# An antibody Fv against a bacterial PIN domain-containing protein

## The starting design and its footprint

The starting design was an antibody Fv, modelled against a patch of helices and loops on a bacterial PIN domain-containing protein.

Target sequence: MRRDRYLFDTHALIFWSNKLSVSAEFITFFDEQDRQGTLFVSSISFWEIAFLVQKKRLDLTDVHAWKNELFHHTNLHLIDPSASDMIDSTMLPPHHQDPFDRLLITQANRNGLILVTRDLEIQKYEVARIWL

Starting Fv: VH: QVQLVQSGAEVKKPGSSVKVSCKASGGSISTYPIHWVRQAPGQGLEWIGRIVLMFNIENYNQKFKGRATITADKSTSTAYMELSSLRSEDTAVYYCARDIDIGPSPIAYWGQGTLVTVSS VL: QIQLTQSPSSLSASVGDRVTITCSASSSKFVVYWYQQKPGKAPKAWIYYTNKLESGVPSRFSGSGSGTDYTLTISSLQPEDFATYYCQQLSNDLFTFGGGTKVEIK

Modelled complex:
Amino acid sequence: MRRDRYLFDTHALIFWSNKLSVSAEFITFFDEQDRQGTLFVSSISFWEIAFLVQKKRLDLTDVHAWKNELFHHTNLHLIDPSASDMIDSTMLPPHHQDPFDRLLITQANRNGLILVTRDLEIQKYEVARIWL
Amino acid sequence: QVQLVQSGAEVKKPGSSVKVSCKASGGSISTYPIHWVRQAPGQGLEWIGRIVLMFNIENYNQKFKGRATITADKSTSTAYMELSSLRSEDTAVYYCARDIDIGPSPIAYWGQGTLVTVSS
Amino acid sequence: QIQLTQSPSSLSASVGDRVTITCSASSSKFVVYWYQQKPGKAPKAWIYYTNKLESGVPSRFSGSGSGTDYTLTISSLQPEDFATYYCQQLSNDLFTFGGGTKVEIK
């Protein structure tokens, strides 16, 4: 009776929402998880998106408006990192240097979530992960 | 709710170009991909391409690559589709359409259509 | 690139008939979407993920299929179902429509 629960990494979130560079299987599966209420996103991902816009790596006029529309049209569950999550993320083995991804790994493990990621460096960590 | 309002009908000569506009109201055009689809009289739907402004990426049906150019102006929330080297076979209703974020269907909201007539 | 072939291209049926429309792909392992279009109007999203009805779509509509072959079925045709139906798929960031099936009511 236990259902798997999933945490998007930042790139999975923005590719899923745009139906870009993901398979129809990926879209179908994660839209169903969203409908079932088993799909999670971290507040860290919105920090990363805002930073990418600031660096002109993403072209998004209003990150707040985008976030509001996203939650209005979905059943995504938002999770915030705790102070312990932030501290423990610094203690991960140094395979991956990106603090956003290290925090996501820590949150996934702490909350028993399967991390949705295509990042090959994350495979070096002990974390449940998927990419369809 | 988001509305897509397209420019008016156009009559063009063979060999010329047309640029159809699509204005989004009720939201930023950089929030969702914008598609262009055409329909010749009595014919089926034909996908031309899309723009994903968030990534500054365009995808085109290979049939139109080299002739179609999809652009957008964020300051006016307006997308454009330009088709060059027009022929009589390009006579069609041209639709803009968008995804409702992660809505169930990838091409969910449609503009009213713009008739482009190419007289030979 | 993927080709979608719809059949029949048109059909005529009576109110109350069971109608089946097919969509065949040139390669396998995708889902299809279905759109309804009435004359003079823009298309409407109708069925998503092969078999799930959009909001407001009557339960007499159903979708099925897998691999290369997909169907849209109307269990008991009604006068308001007169329209053209299109299948559509997404693969490798490219979108493809089928040729359409026009449903005419006698």
């Amino acid at each position: 009776m236990r259902r798997d629960r999933y945490l998007f990494d930042t790139h999975a979130l923005i590719f899923w929402s745009n139906k870009l560079s993901v398979s129809a299987e990926f879209i179908t599966f994660f839209d169903e998880q969203d409908r079932q209420g088993t799909l999670f996103v971290s507040s860290i991902s919105f920090w990363e998106i805002a930073f990418l816009v600031q660096k002109k790596r993403l072209d998004l006029t209003d990150v707040h408006a985008w976030k509001n529309e996203l939650f209005h049209h979905t059943n995504l569950h938002l999770i915030d990192p705790s102070a312990s999550d932030m501290i423990d993320s610094t203690m991960l083995p140094p395979h991956h240097q990106d603090p956003f991804d290290r925090l996501l790994i820590t949150q996934a493990n702490r909350n028993g979530l399967i991390l949705v990621t295509r990042d090959l460096e994350i495979q070096k960590y002990e974390v449940a992960r998927i990419w369809l | 709710q988001v509305q897509l309002v397209q420019s008016g009908a156009e009559v063009k000569k063979p060999g010329s170009s047309v640029k159809v506009s699509c204005k989004a109201s009720g939201g930023s055009i950089s929030t969702y991909p914008i598609h262009w689809v055409r329909q010749a009289p009595g014919q089926g739907l034909e996908w031309i391409g899309r723009i994903v402004l968030m990534f500054n990426i365009e995808n085109y049906n290979q049939k139109f690559k080299g002739r179609a150019t999809i652009t957008a102006d964020k300051s006016t929330s307006t997308a454009y589709m330009e088709l060059s080297s027009l022929r009589s076979e390009d006579t069609a209703v041209y639709y803009c359409a968008r995804d409702i974020d992660i809505g169930p269907s990838p091409i969910a909201y449609w503009g009213q259509g713009t008739l482009v007539t190419v007289s030979s | 690139q993927i080709q979608l072939t719809q059949s029949p291209s048109s059909l005529s049926a009576s109110v109350g008939d069971r109608v089946t429309i097919t969509c065949s792909a040139s390669s396998s392992k995708f889902v299809v979407y279905w759109y309804q279009q009435k004359p003079g109007k823009a298309p409407k999203a109708w069925i998503y993920y092969t078999n799930k009805l959009e909001s407001g779509v009557p339960s007499r509509f159903s979708g099925s299929g897998s691999g290369t072959d997909y169907t849209l079925t109307i269990s008991s045709l009604q006068p308001e179902d007169f329209a053209t139906y299109y299948c559509q798929q997404l693969s490798n960031d490219l979108f493809t429509f089928g040729g359409g099936t026009k449903v005419e009511i006698k």

All structures and outcomes here came from computer prediction, and none was measured. Binder residues carry H: for the heavy chain or L: for the light chain, and target residues have no prefix. Numbering runs sequentially along each chain and follows no antibody scheme.

The heavy chain supplied most of the interface. In CDR-H1, H:S30 lay against L60 and hydrogen-bonded to T61, H:T31 touched W66, and H:Y32 hydrogen-bonded to E69. In CDR-H2, H:R50 bonded to the backbone of N18 and K19, and H:V52 rested on N18. H:M54 paired its backbone with that of D59 and leaned on L60 and W66, while H:F55 sat among I14, F15, L20 and L58. The framework residue H:K74 formed a salt bridge with D59.

CDR-H3 held K19 through a salt bridge from H:D99, a backbone hydrogen bond from H:G103 and contact with H:P106. H:D101 met H73, and H:I102 nestled against W16, S17, L70 and T74. On the light chain, L:Y49 hydrogen-bonded to D31 and L:D93 to the backbone of S21, while L:K52 lay near the like-charged R35.

Each step was made on the best design so far and compared with it.

## Hydrogen bonds from CDR-L2 and CDR-H2

In step 1, the L:Y49W variant looked, in the model, like a far worse binder than the starting design and was not kept. The tyrosine had rested on T28 and D31 and hydrogen-bonded to D31. Tryptophan is bulkier and lacks the hydroxyl, so it may have suited neither the space nor the carboxylate. The variant could not be placed reliably on the target, which left its own contacts unknown.

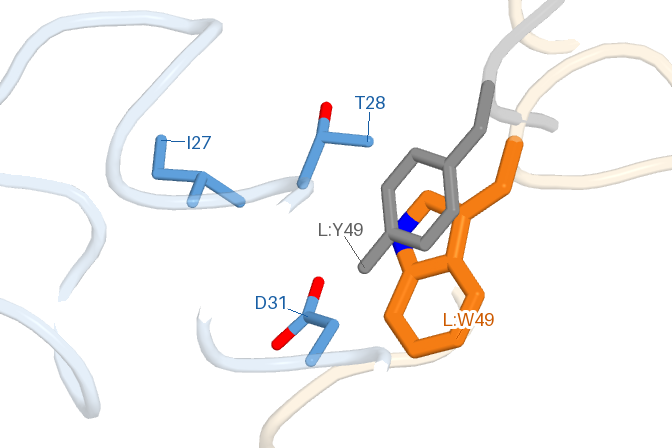
L:Y49W beside I27, T28 and D31, with the old side chain in gray, the new one in orange and target residues in blue. Throughout, dashed lines are the polar contacts of just the one model drawn; the text counts only contacts that most of the models share.

With H:R50T in step 2, predicted binding appeared greatly diminished, and the starting design stood. Arginine had reached the backbone of N18 and K19, and threonine was probably too short to do the same. Again, no trustworthy arrangement of the complex emerged to confirm this.

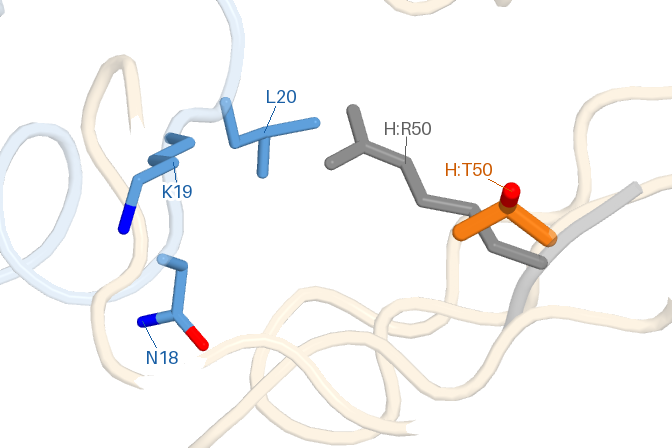
H:R50T, laid onto the earlier design's pose, with N18, K19 and L20.

## CDR-H1 and the surface around W66

Computed scoring of H:T31F in step 3 placed it above the starting design, making it the best design so far. Threonine had touched only W66, whereas phenylalanine covered L60, A65 and W66. A broad nonpolar ring plausibly buried more of this hydrophobic surface than a small polar side chain could.

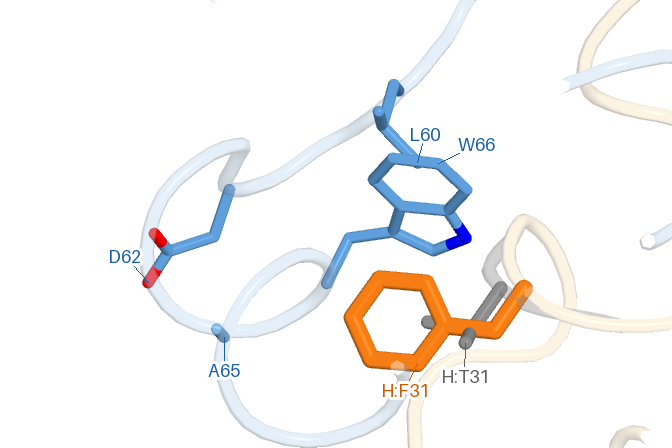
H:T31F with L60, D62, A65 and W66.

In step 4, H:F31N left the modelled hold on the target much looser, so phenylalanine stayed. Asparagine only grazed N18, L60, W66 and E69. Other contacts went too: H:S30 with L60, H:P33 with N18, and H:V52 with L20. The polar amide seemed a poor match for this patch, and the ring may also have helped seat the surrounding loops.

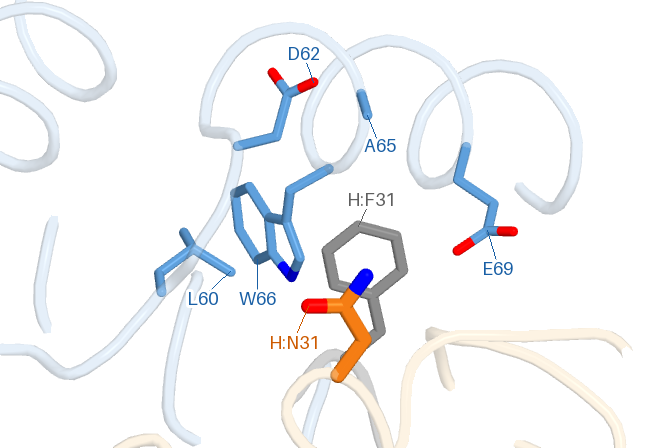
H:F31N with L60, D62, A65, W66 and E69.

## CDR-H3 between K19 and H73

The H:S105N variant of step 5 looked like a worse predicted binder than the best design so far and was dropped. Both serine and asparagine merely brushed K19. Elsewhere, H:I102 exchanged its contact with T74 for one with E69, and L:L90 came against I27. These changes suggested a shift in seating but did not clearly explain the result.

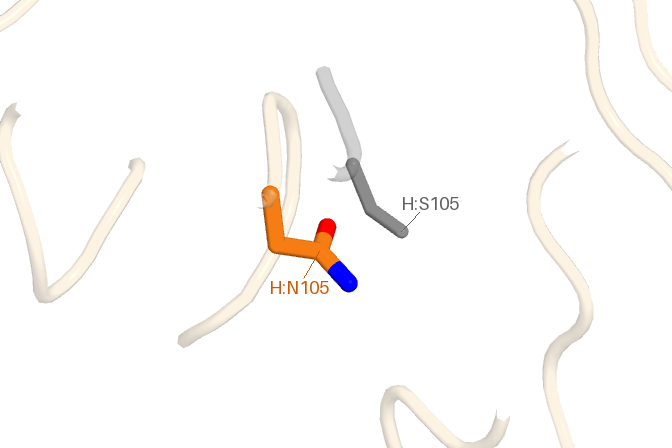
H:S105N, with no target residue near enough to be drawn.

In the presence of H:D101G, in step 6, modelled binding appeared enhanced, and the edit was carried forward. Aspartate had lain against H73, which glycine hardly reached, so added contact was not the explanation. Glycine may have let the loop bend more easily, or spared it the cost of partly burying a charge.

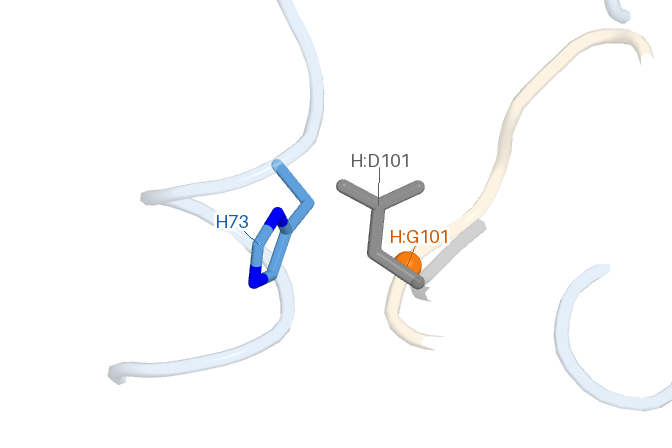
H:D101G beside H73.

In step 7, the prediction ranked H:I102T above the best design so far, and it too was retained. Threonine met W16, S17 and T74, just as isoleucine had, and the backbone of H:G101 gained a hydrogen bond to K19. Threonine keeps the branched shape but is smaller and more polar, which perhaps suited this partly polar site and let the loop settle toward the lysine.

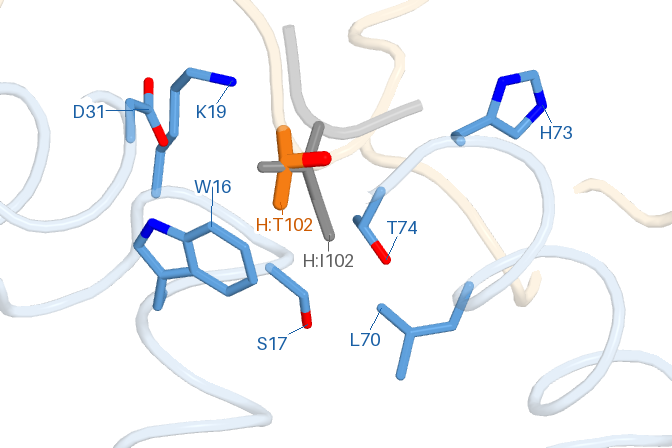
H:I102T among W16, S17, K19, D31, L70, H73 and T74.

## CDR-H2 and CDR-H1, from N18 to W66

In step 8, H:F55L left the predicted grip about as it was, and the best design so far did not change. Leucine kept the contacts with I14, F15 and L58 but lost that with L20. This hydrophobic cluster apparently had no strict need for an aromatic partner.

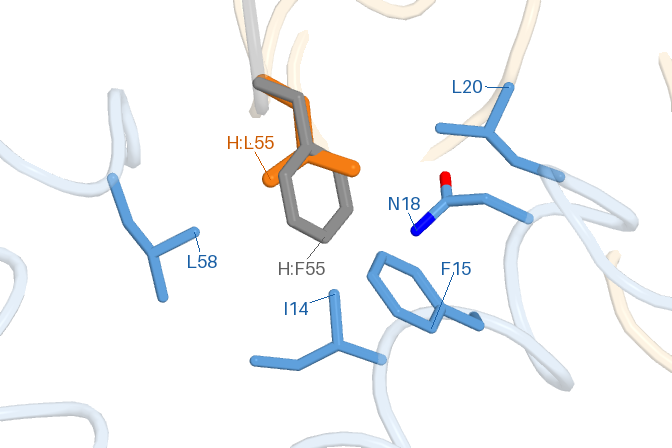
H:F55L with I14, F15, N18, L20 and L58.

The H:P33H variant of step 9 was computed to be a far worse binder and was set aside. Proline had rested on N18, and histidine kept that contact while adding a hydrogen bond. H:M54 also reached L58, and H:N56 met and hydrogen-bonded to D59. However, H:S30 lost its packing against L60, as did H:V52 against N18 and H:K74 against D59. Replacing a compact, rigid proline probably rearranged the loops at a cost that the new hydrogen bonds did not repay.

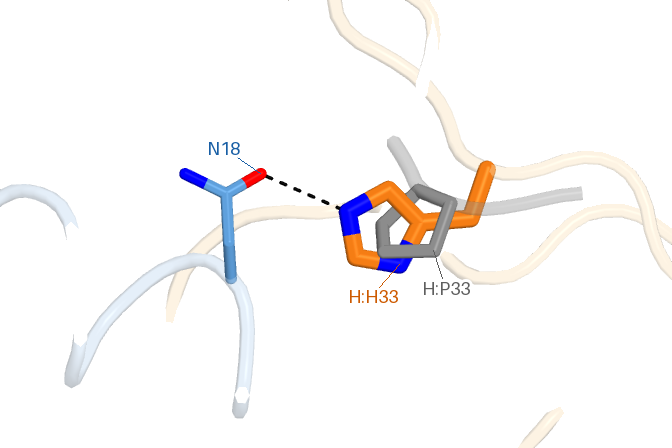
H:P33H beside N18.

With the reversion H:F31T in step 10, computed binding appeared diminished, so phenylalanine remained. The ring had by now spanned L60, A65, W66 and E69, while threonine reached only W66 and E69. Across the interface, L:F30 came away from A24, E25 and T28. The preference for the ring thus persisted after the CDR-H3 edits, and its influence may have extended to how the whole Fv sat.

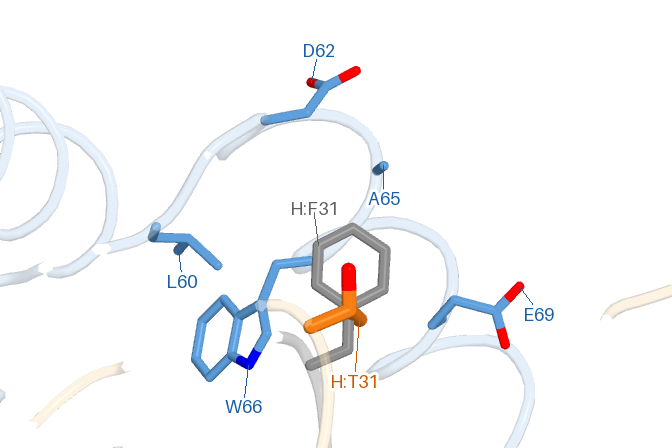
H:F31T with L60, D62, A65, W66 and E69.

## The light-chain edge and the heavy-chain hydrophobic contacts

Scoring of L:D93W in step 11 put its predicted binding far below that of the best design so far, and aspartate was kept. The aspartate had hydrogen-bonded to the backbone of S21, most likely as an acceptor, a role the tryptophan side chain cannot fill. The model gave no dependable placement for the variant, so this reason remained an inference.

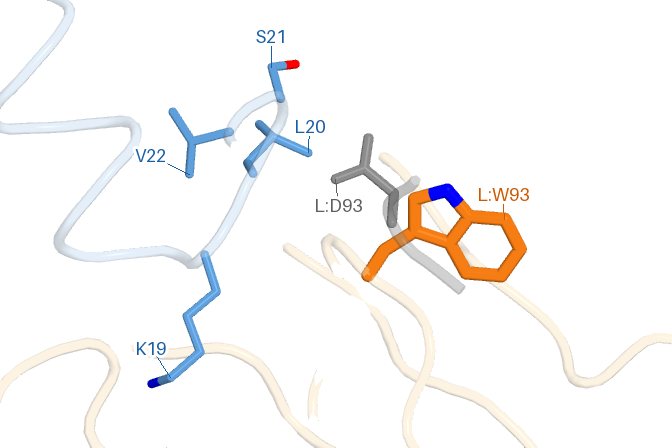
L:D93W with K19, L20, S21 and V22.

In step 12, H:F31M + L:F30K left the modelled hold looser, and neither edit went forward. Methionine retained A65 and W66 but not L60 or E69. Lysine retained T28 but not A24 or E25, although H:M54 gained L58. Each edit replaced a flat ring with a flexible chain that covered less of the target, but their shares of the loss could not be separated.

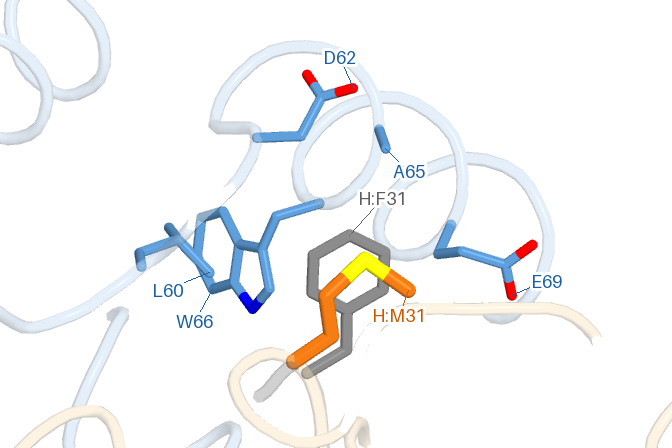
H:F31M with L60, D62, A65, W66 and E69.

The H:F55L + L:K29I variant of step 13 looked like a better binder in the prediction and became the best design so far. Leucine touched I14, L20 and L58, giving up F15, while H:M54 gained L58 and H:I100 gained H73. Neither L:K29 nor L:I29 made lasting contact with the target. Since H:F55L alone had been about neutral in step 8, L:K29I presumably helped indirectly, either by itself or together with the leucine. The contacts did not show how.

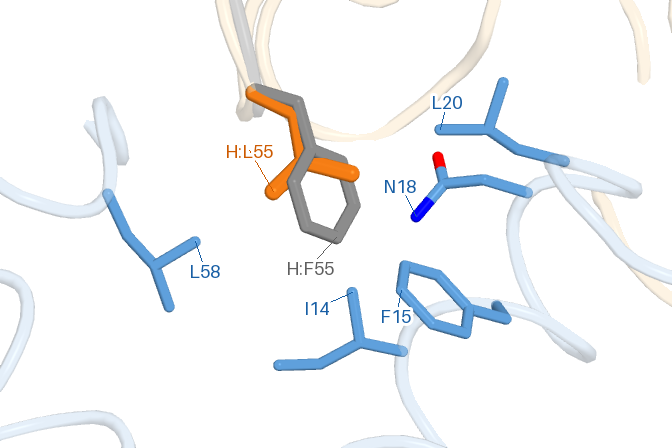
H:F55L in the paired variant, with I14, F15, N18, L20 and L58.

With H:V52L in step 14, binding was predicted to weaken, and valine stayed. Valine had touched both N18 and L20, whereas leucine met only N18, and H:M54 lost I14 and W66. Even this conservative increase in length may have pushed CDR-H2 away from its hydrophobic partners.

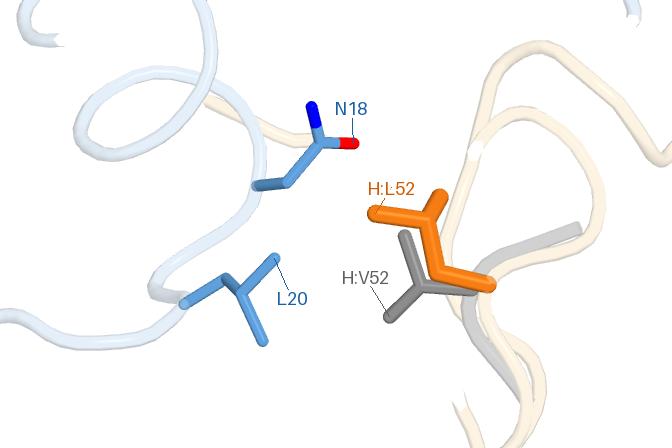
H:V52L with N18 and L20.

In step 15, computed scoring placed L:V31I + L:D93W far below the best design so far, and the pair was discarded. L:V31 had skimmed A24 and T28, and isoleucine skimmed only T28. Tryptophan lay against L20 and S21 without the aspartate's hydrogen bond, and H:M54 lost I14 and L58. L:D93W had caused a large drop alone in step 11, making it the likelier cause, while the effect of L:V31I remained unresolved.

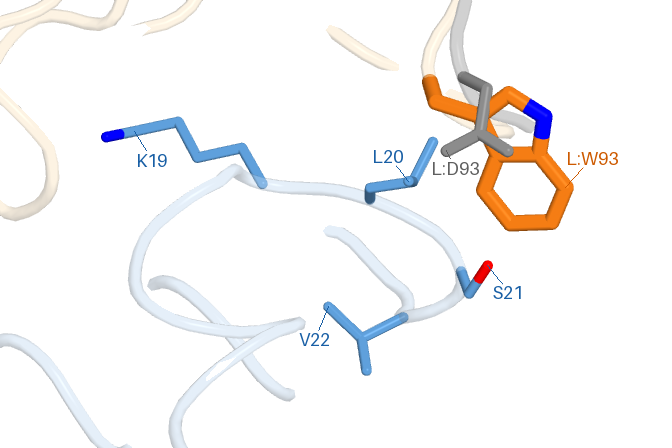
L:D93W in the paired variant, with K19, L20, S21 and V22.

## The whole interface

The best design overall was that of step 13, carrying H:T31F + H:F55L + H:D101G + H:I102T + L:K29I. Its predicted binding ranked far above that of the start, and its interface was modelled with confidence.

Final Fv: VH: QVQLVQSGAEVKKPGSSVKVSCKASGGSISFYPIHWVRQAPGQGLEWIGRIVLMLNIENYNQKFKGRATITADKSTSTAYMELSSLRSEDTAVYYCARDIGTGPSPIAYWGQGTLVTVSS VL: QIQLTQSPSSLSASVGDRVTITCSASSSIFVVYWYQQKPGKAPKAWIYYTNKLESGVPSRFSGSGSGTDYTLTISSLQPEDFATYYCQQLSNDLFTFGGGTKVEIK

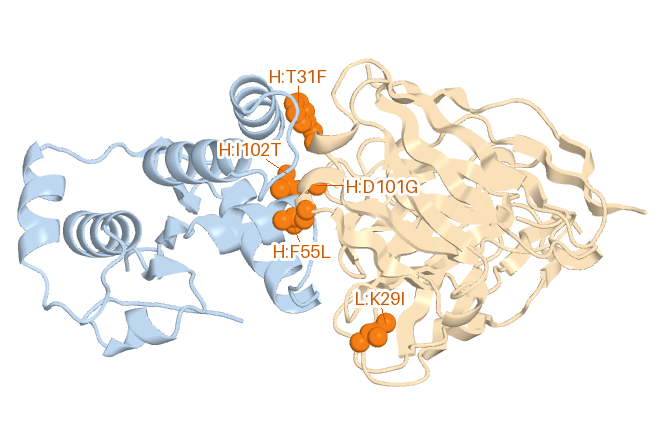
The whole final complex, with the target in pale blue, the binder in pale orange and the side chains that differ from the start as orange spheres.

## What the target wanted from a binder

The predictions favored nonpolar cover for the target's hydrophobic surfaces. H:F31 served the L60, A65 and W66 patch better than threonine or asparagine. H:M54 and either leucine or phenylalanine at H:55 covered the region around I14 and L58. Beside N18, the compact H:P33 and H:V52 were preferred to histidine and leucine, respectively.

In CDR-H3, the predictions favored small residues, namely H:G101, H:T102 and H:S105, with K19 held by H:D99 and the loop backbone. That salt bridge, like the links from H:K74 to D59 and from H:Y32 to E69, was present in both the starting and final designs but was never tested by an edit. L:I29 was favored alongside H:L55, without a steady contact of its own.

The predictions also favored keeping the hydrogen bonds from L:Y49 to D31, from H:R50 to the backbone of N18 and K19, and from L:D93 to the backbone of S21. They argued against shortening that arginine, putting tryptophan at either of those light-chain positions, or accepting a new contact that disturbed the packing around it.